# Design review: a nanobody against a YhgA-like domain protein

The target was the putative transposase YhgA-like domain-containing protein from Dubosiella newyorkensis.

Target sequence: MHHEKDILEKHILEKNDVFADICRLVVPGMEHARAEEFESETTPDFFVNSDSISEVERDIVKRWIKENKLIYIVGIENQTQKDATLSLRIMNCNSVMYQRFLSRKQKPVPVITFVLYFGIEKAWDQARSIHEILDIPKELKRFIPDFRAEVIDLGALSNEMIDSLKSDLKEIARFIKTVRNGENQFNTSKKLDHFALVGHLLSILTSKKSRWKLGNHYKKEVKKKWNTLSIY

Starting nanobody, numbered sequentially along the chain: EVQLVESGGGLVQPGRSLTLSCAASGFTFSIYPMGWYRQAPGKQRELVAAIGGSETKYADSVKGRFTISRDNAKNSIYLQMNSLRPEDTALYYCARMLYLSPDGDVTYWGQGTQVTVSS

Folding the sequences together gives this model.
Amino acid sequence: MHHEKDILEKHILEKNDVFADICRLVVPGMEHARAEEFESETTPDFFVNSDSISEVERDIVKRWIKENKLIYIVGIENQTQKDATLSLRIMNCNSVMYQRFLSRKQKPVPVITFVLYFGIEKAWDQARSIHEILDIPKELKRFIPDFRAEVIDLGALSNEMIDSLKSDLKEIARFIKTVRNGENQFNTSKKLDHFALVGHLLSILTSKKSRWKLGNHYKKEVKKKWNTLSIY
Amino acid sequence: EVQLVESGGGLVQPGRSLTLSCAASGFTFSIYPMGWYRQAPGKQRELVAAIGGSETKYADSVKGRFTISRDNAKNSIYLQMNSLRPEDTALYYCARMLYLSPDGDVTYWGQGTQVTVSS
């Protein structure tokens, strides 16, 4: 269940229309970003060692390119469960990206990483920064920069912000907000651009809430597409 | 390019009124919460007032004296400051926010406009 949701969220975010959509809303300077301006980037493995094989969860990382020039590296970490050490992991990931510029003797561009929180039951309530994680004596704080993870809670966005989304992320955010408001029906008239992925995710989320309903237009499209979904 | 341009600051006597304005451009203004923050010398920047669609939030120190408003047709927010006190002296910043809350994440800051309250 957790692995399946995480995989679906990552595949949805890998779609450039979805990736650009959230960047336009939340990243300063990217209000006009277009899907065709993004190219995928390789993410580092965090937990590989010679004595065991560990499953590695990867950020979605893309290059934002305008007129053949790299402007930013943008990473999105999808998160559905608690992780009190998230800021440490993101800090390490950003450092690896900057190290790649140095090893390639290239001028660095800003590396922008934010967390996109998909939790359906409650708002994000975990630590966001190094100083919130560590027990630091006051006199030592000046030596320890407070790296702060930027957390975007989809369920906390205003209705106006959600309605401004152009991609299928709108329907995912509307669903999360509906659950948090204590409602037990979810209807949508929006046609999904990534029906196989988003329909599958919403199906998993709605089956956990046995009384949820999908809209007639959406139900027809979901039924048609579900028989063709690859379960991985 | 996102721009937030404040105006309306100045020197005023205690007990008088002042109206700050902030003109926004470069983004879809109506979907974002907006706010006014202030920073007095030697102090941390603090939220003064915030406005979403129709909902407003105020710092306790300004409740009943200050009123935030927005005009989406003009892409502007305003801060009406009545019964000004010397402790209201600060640099006032317009802010675009992600959340309507006292700890809302600010995505853009204006340059600031100085308000000085002294006799």
């Amino acid at each position: 269940m957790h692995h399946e949701k995480d995989i679906l969220e990552k595949h949805i975010l890998e779609k450039n229309d979805v990736f650009a959509d959230i960047c336009r809303l939340v990243v300063p300077g990217m209000e006009h970003a277009r899907a065709e301006e993004f190219e995928s980037e390789t993410t580092p493995d965090f937990f590989v060692n010679s004595d065991s094989i560990s499953e590695v969860e990867r950020d979605i990382v893309k290059r934002w390119i305008k007129e053949n020039k790299l402007i930013y590296i943008v990473g999105i970490e999808n998160q559905t469960q608690k992780d009190a050490t998230l800021s440490l992991r993101i800090m390490n990931c950003n450092s690896v990206m900057y190290q790649r510029f140095l090893s390639r003797k290239q001028k660095p561009v800003p590396v922008i990483t934010f967390v996109l929180y998909f939790g359906i039951e409650k708002a994000w309530d975990q630590a966001r920064s190094i100083h919130e994680i560590l027990d630091i004596p006051k006199e030592l704080k000046r030596f320890i920069p407070d790296f702060r993870a930027e957390v975007i809670d989809l369920g906390a966005l205003s209705n106006e912000m959600i309605d401004s989304l152009k991609s299928d992320l709108k329907e995912i955010a509307r669903f999360i907000k509906t659950v948090r408001n204590g409602e037990n029906q979810f209807n949508t008239s929006k046609k999904l651009d990534h029906f196989a992925l988003v329909g599958h995710l919403l199906s998993i989320l709605t089956s956990k809430k046995s009384r949820w309903k999908l809209g007639n237009h959406y139900k027809k499209e979901v039924k048609k597409k579900w028989n063709t979904l690859s379960i991985y | 390019e996102v721009q937030l341009v404040e105006s309306g600051g100045g020197l005023v006597q205690p007990g008088r009124s002042l109206t700050l304005s902030c003109a926004a451009s470069g983004f879809t203004f109506s979907i974002y919460p907006m706010g006014w923050y202030r920073q007095a010398p030697g102090k941390q920047r603090e939220l003064v007032a915030a406005i979403g669609g129709s909902e407003t939030k105020y710092a306790d120190s300004v409740k009943g004296r200050f009123t935030i408003s927005r005009d989406n047709a003009k892409n502007s927010i305003y801060l009406q400051m009545n019964s000004l006190r010397p402790e209201d002296t600060a640099l006032y910043y317009c802010a675009r926010m992600l959340y309507l809350s006292p700890d809302g994440d600010v995505t853009y800051w204006g340059q600031g406009t100085q308000v000085t309250v002294s006799s």

All structures and binding changes described here were computed predictions, not laboratory measurements.

## Tyr99Lys

The predicted verdict on Tyr99Lys was much worse binding. In the binder's CDR3, Tyr99 had hydrogen-bonded to the backbone of target Asp153 and rested against Ala156 and Leu157. The mutant could not be placed reliably, perhaps because a flexible, charged lysine suited that nonpolar patch poorly.

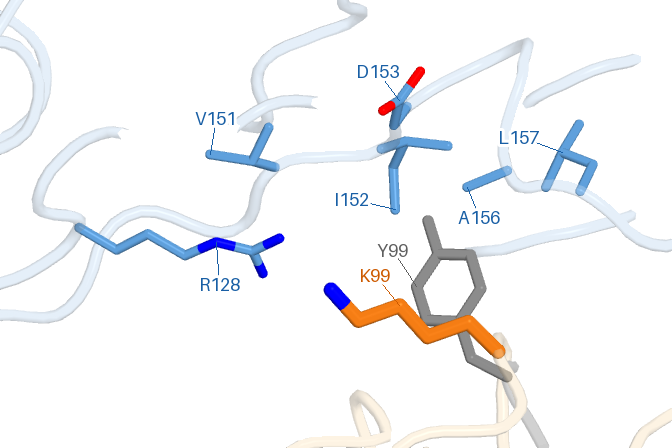
Tyr99Lys, with the old side chain in gray, the new one in orange, and target residues including Asp153, Ala156 and Leu157 in blue. Each close-up shows one of several predicted models, with close polar atoms joined by dashes; the description keeps to bonds found in a majority of the models.

## Gly26Ala + Arg96Ile

After Gly26Ala + Arg96Ile, modelled binding moved sharply downward from the parent sequence. Gly26 in CDR1 had only grazed target Glu31 and His32, while Arg96 in CDR3 had formed a salt bridge with that glutamate. No dependable binding mode emerged. Losing the charge pair was the likelier cause, but neither substitution was tested alone.

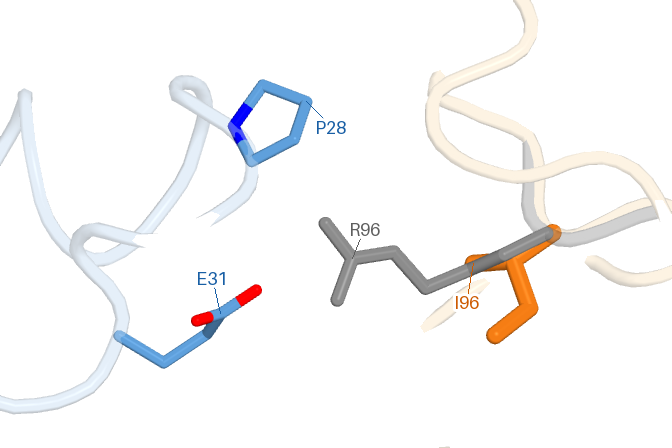
Arg96Ile beside target Pro28 and Glu31.

## Tyr32Trp + Pro33Met

Tyr32Trp + Pro33Met, both in CDR1, made the nanobody a far poorer predicted binder. Tyr32 had hydrogen-bonded to the backbone of target Leu25 and lain against Leu25 and Met161, whereas Pro33 had only brushed Met161. The mutant's placement was uncertain. Two larger side chains may have crowded the site, or removing proline may have loosened the loop.

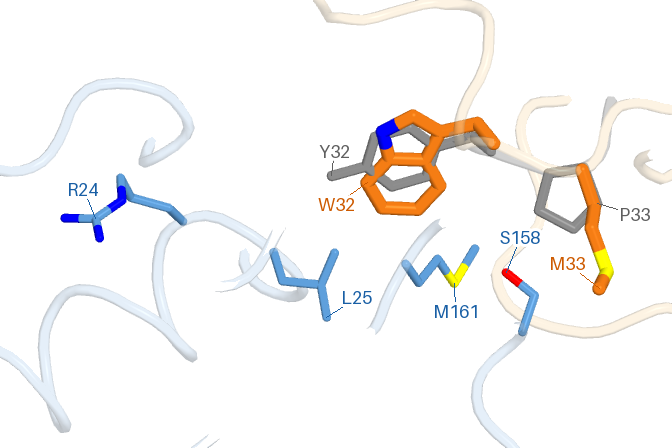
Tyr32Trp + Pro33Met near target Leu25 and Met161.

## Leu98Gln + Tyr99Arg

Against the parent sequence, the Leu98Gln + Tyr99Arg mutant was predicted to bind much more weakly. These CDR3 neighbours had covered nonpolar target residues, Leu98 meeting Val26 and Tyr99 meeting Ala156 and Leu157. No credible complex was obtained, plausibly because polar and charged groups are costly to bury there.

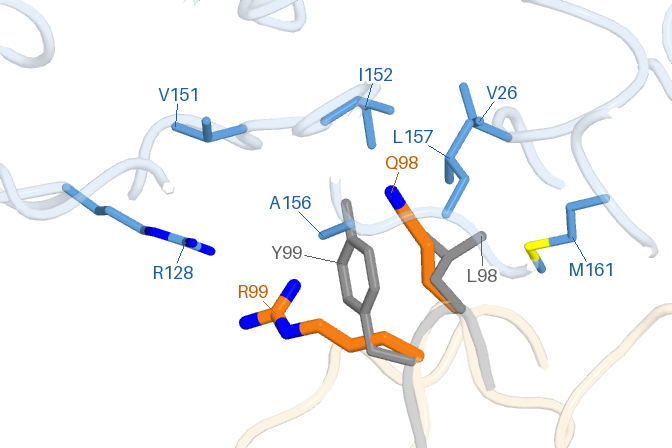
Leu98Gln + Tyr99Arg laid onto the earlier pose, with target Val26, Ala156 and Leu157.

## Tyr99Asn + Tyr108Ala

Checked in silico, Tyr99Asn + Tyr108Ala looked like a downgrade. Asn99 lost the hydrogen bond to target Asp153 and scarcely reached Ala156. At the end of CDR3, Ala108 gave up tyrosine's contact with target Pro28 and its hydrogen bond to the Gly29 backbone. Binder Leu98 gained packing against target Ile152 and Met161, and binder Asp105 no longer sat near the like-charged target Glu150, but these changes apparently did not compensate.

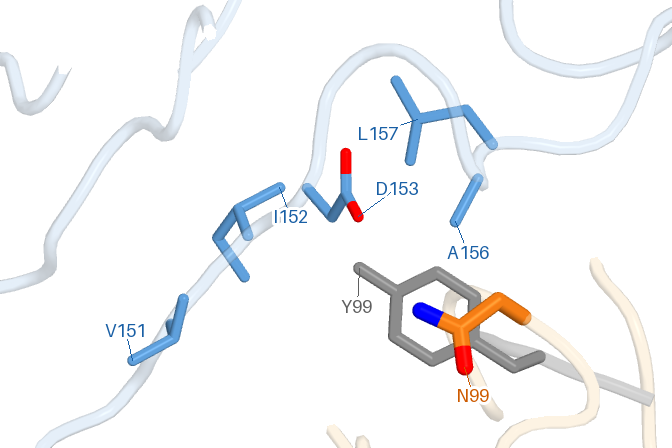
Tyr99Asn beside target Asp153, Ala156 and Leu157.

## Ile31Val + Leu98Lys

With Ile31Val + Leu98Lys applied, expected binding went down steeply. Ile31 in CDR1 had leaned on target Glu160 and Ser164, and Leu98 on target Val26. The mutant had no trustworthy pose. Placing a charge beside Val26 seemed more disruptive than trimming one carbon from isoleucine, although the effects were not separated.

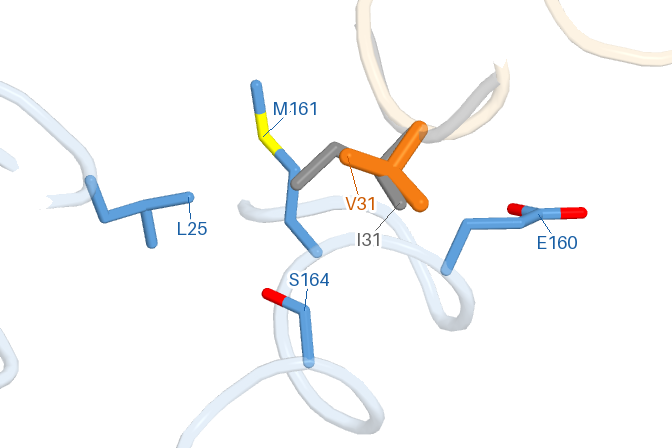
Ile31Val laid onto the earlier pose, with target Glu160, Met161 and Ser164.

## Leu98Tyr + Thr107Met

For Leu98Tyr + Thr107Met, the computed verdict was improved binding. Tyr98 kept the contact with target Val26, added a hydrogen bond to its backbone and reached Ile152. Also in CDR3, Met107 settled against target Val26, whereas threonine had touched Pro28. The longer side chains probably covered this hydrophobic patch more fully, though neither could be credited alone. Both were carried forward into the new parent sequence.

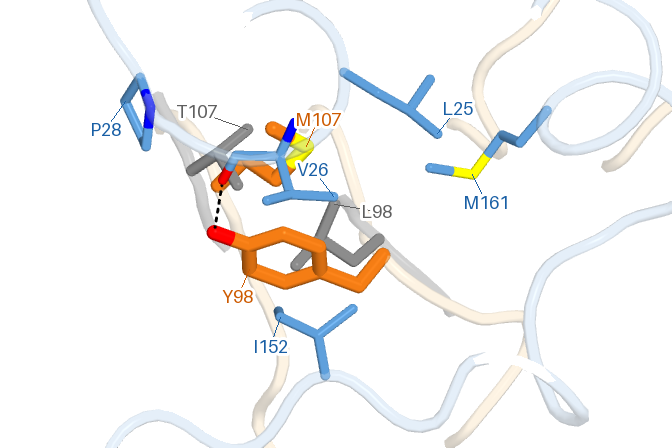
Leu98Tyr + Thr107Met among target Val26, Pro28 and Ile152.

## Tyr32Leu

Following Tyr32Leu, predicted binding fell far below that of the new parent sequence. Leucine could not reproduce tyrosine's hydrogen bond to the target Leu25 backbone, and no reliable pose was found. Hydrophobicity alone therefore seemed insufficient beside target Leu25 and Met161.

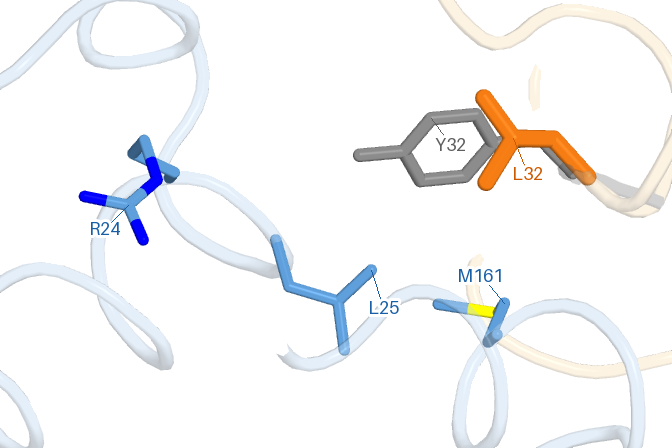
Tyr32Leu laid onto the earlier pose, with target Arg24, Leu25 and Met161.

## Tyr99Met

Tyr99Met made the nanobody bind much worse in the prediction. Methionine was chemically compatible with target Ala156 and Leu157, but offered neither a flat ring nor a hydroxyl for the Asp153 backbone. Either loss could have mattered, and the complex was too uncertain to tell.

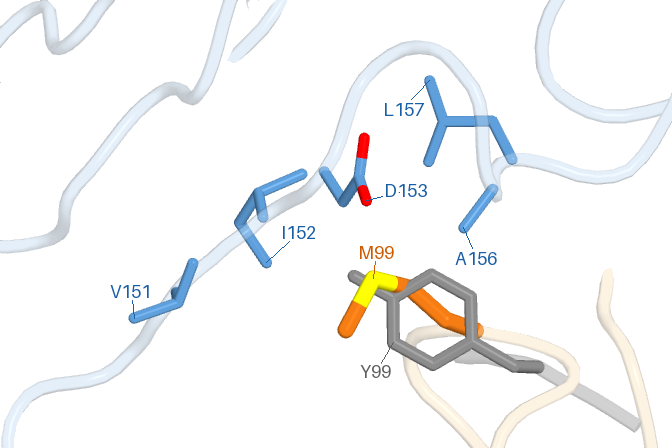
Tyr99Met near target Asp153, Ala156 and Leu157.

## Met97Pro + Tyr98Phe

Compared with the parent sequence, Met97Pro + Tyr98Phe gave far weaker modelled binding. Met97 in CDR3 had made no persistent target contact, but proline could have distorted the loop. Phenylalanine lacked the hydroxyl that had presumably linked Tyr98 to the target Val26 backbone. With no convincing pose, both explanations stayed open.

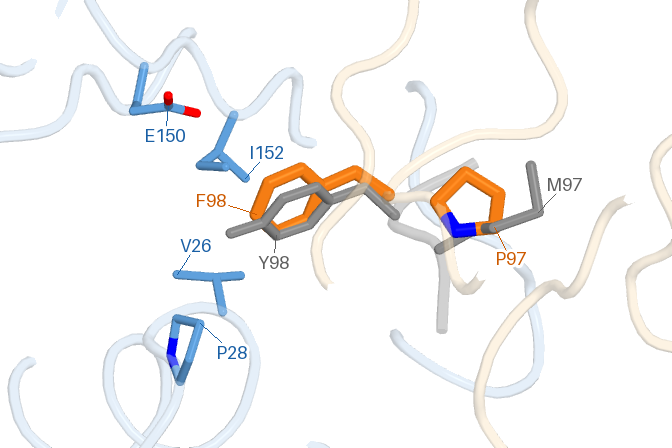
Met97Pro + Tyr98Phe beside target Val26, Pro28 and Ile152.

## Ile31Tyr

Assessed computationally, Ile31Tyr looked like a major downgrade. Tyr31 still touched target Ser164 and formed a backbone-to-backbone hydrogen bond with Met161, but lost the packing against Glu160. The ring may have been too bulky for this helical surface, although the contacts did not explain so large a drop.

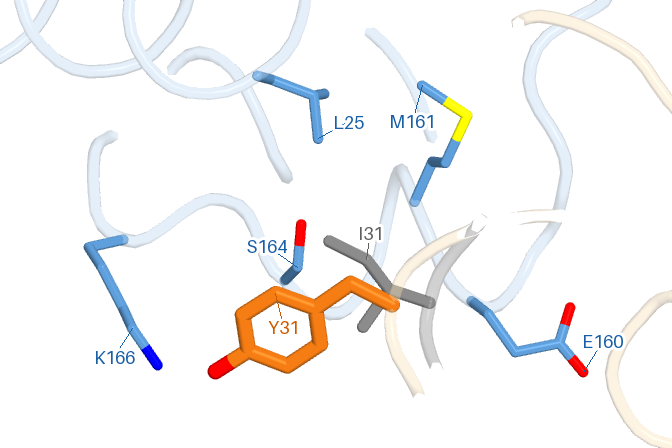
Ile31Tyr beside target Glu160, Met161 and Ser164.

## Ile31Asp + Tyr98Pro

When Ile31Asp + Tyr98Pro was applied, predicted binding dropped heavily. The mutant could not be positioned with confidence. Asp31 may have been repelled by target Glu160, while Pro98 removed the side chain spanning target Val26 and Ile152 and may have kinked CDR3.

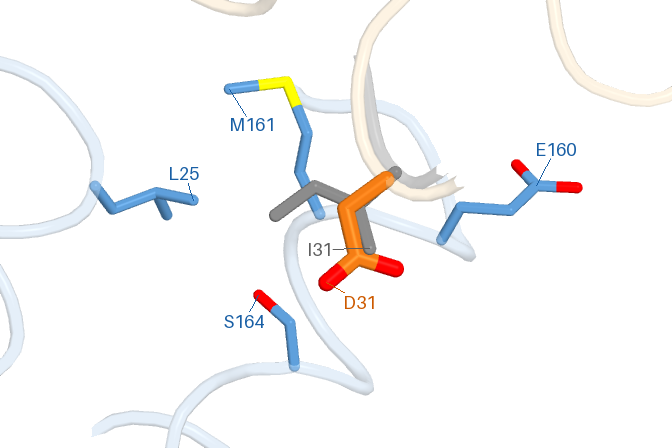
Ile31Asp laid onto the earlier pose, with target Glu160, Met161 and Ser164.

## Tyr99Phe

The modelled verdict on Tyr99Phe was worse binding. Phe99 still lay against target Ala156 and Leu157 but lost the hydrogen bond to the Asp153 backbone. Since only the hydroxyl was removed, that bond probably mattered. The decline was milder than with methionine, suggesting that the ring contributed too.

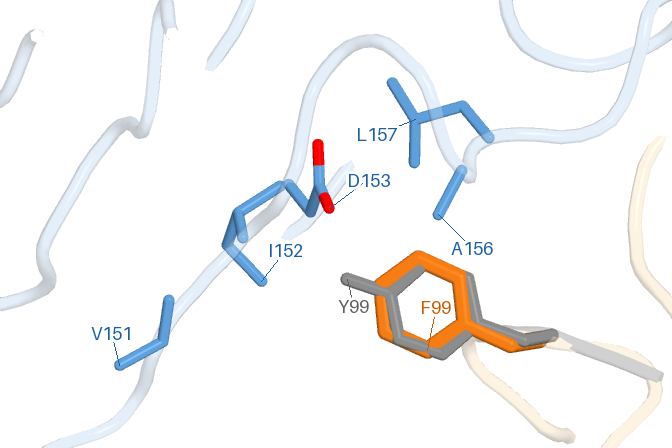
Tyr99Phe with target Asp153, Ala156 and Leu157.

## Ile31Asn

After Ile31Asn, computed binding moved downward relative to the parent sequence. Asn31 stayed against target Ser164 but no longer packed against Glu160, which instead gained a hydrogen bond from the backbone of binder Gly53. That exchange apparently did not replace isoleucine's nonpolar fit.

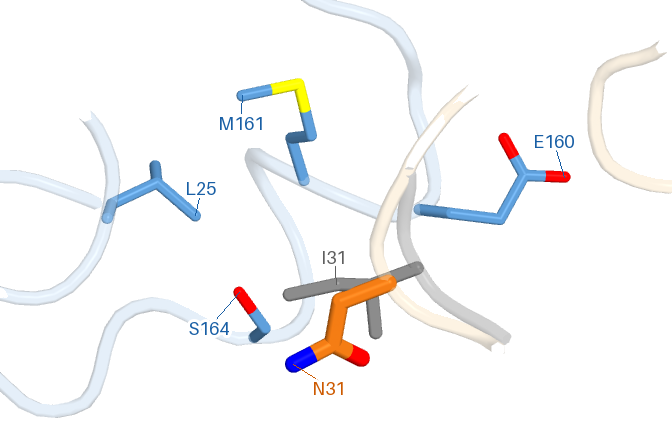
Ile31Asn near target Glu160, Met161 and Ser164.

## Tyr108Gly

Tyr108Gly made the nanobody a better predicted binder and joined the parent sequence. Tyr108 had touched target Pro28 and hydrogen-bonded to Glu31 and the Gly29 backbone. Glycine made no lasting contact, while binder Ile31 gained packing against target Met161. The local losses did not explain the improvement, but removing the ring or freeing the backbone may have let the nanobody seat better. In hindsight, Asn99 became the likelier liability in Tyr99Asn + Tyr108Ala.

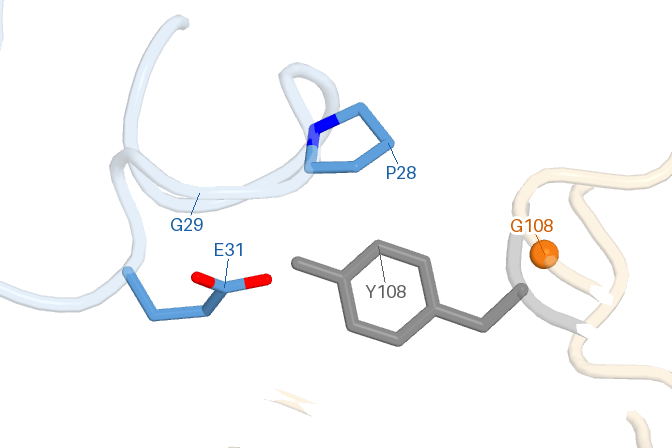
Tyr108Gly beside target Pro28, Gly29 and Glu31.

## Tyr98Arg + Asp105Trp

Set against the updated parent sequence, the Tyr98Arg + Asp105Trp mutant was predicted to bind far more weakly. Arg98 kept the hydrogen bond to the target Val26 backbone and the Ile152 contact, and added a salt bridge to Glu150, but lost packing against Val26. In CDR3, Trp105 traded aspartate's salt bridge with target Arg128 for contact with Glu150 and Val151. Either loss, or the cost of partly burying arginine, could have outweighed the gains.

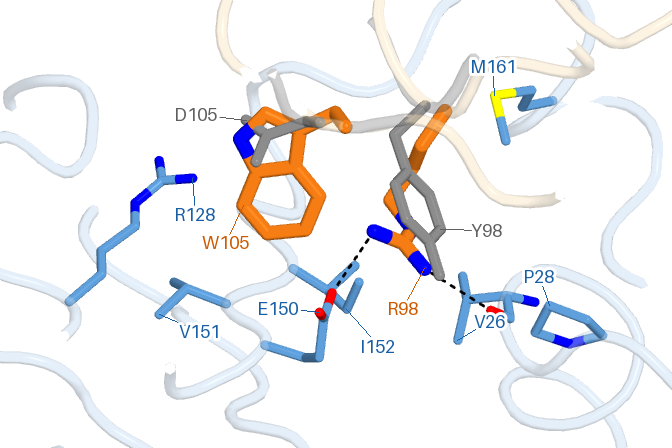
Tyr98Arg + Asp105Trp among target Val26, Arg128, Glu150 and Ile152.

## Final design: Leu98Tyr + Thr107Met + Tyr108Gly

The best design carried Leu98Tyr + Thr107Met + Tyr108Gly. Its predicted binding was far better than the starting nanobody's, with moderate confidence in the modelled interface.

Final sequence: EVQLVESGGGLVQPGRSLTLSCAASGFTFSIYPMGWYRQAPGKQRELVAAIGGSETKYADSVKGRFTISRDNAKNSIYLQMNSLRPEDTALYYCARMYYLSPDGDVMGWGQGTQVTVSS

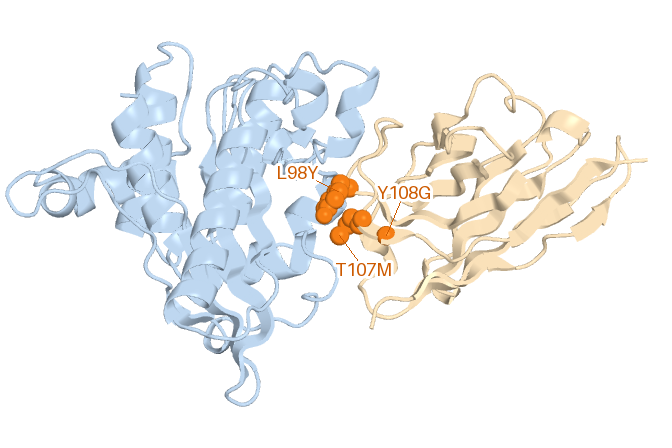
The final complex, with the target in pale blue, the binder in pale orange and the substituted side chains as orange spheres.

## What this target wanted from a binder

The predictions favored tyrosines at binder positions 32, 98 and 99. Each combined nonpolar packing with a hydrogen bond to the target backbone, at Leu25, Val26 and Asp153 respectively. The evidence was clearest at position 99, where even phenylalanine fell short.

Around them, the favored design placed a branched, nonpolar Ile31 against target Glu160, Met161 and Ser164, and a flexible, hydrophobic Met107 over target Val26 and Pro28. It kept salt bridges from binder Arg96 to target Glu31 and from binder Asp105 to target Arg128, though neither was tested in isolation. At binder position 108, glycine was preferred to tyrosine despite the contacts lost.

The predictions argued against replacing Tyr32 or Tyr99, and against bulky or polar residues at position 31. Mutants with a positive charge at 98, or proline at 97 or 98, also fared badly, although each carried a second substitution.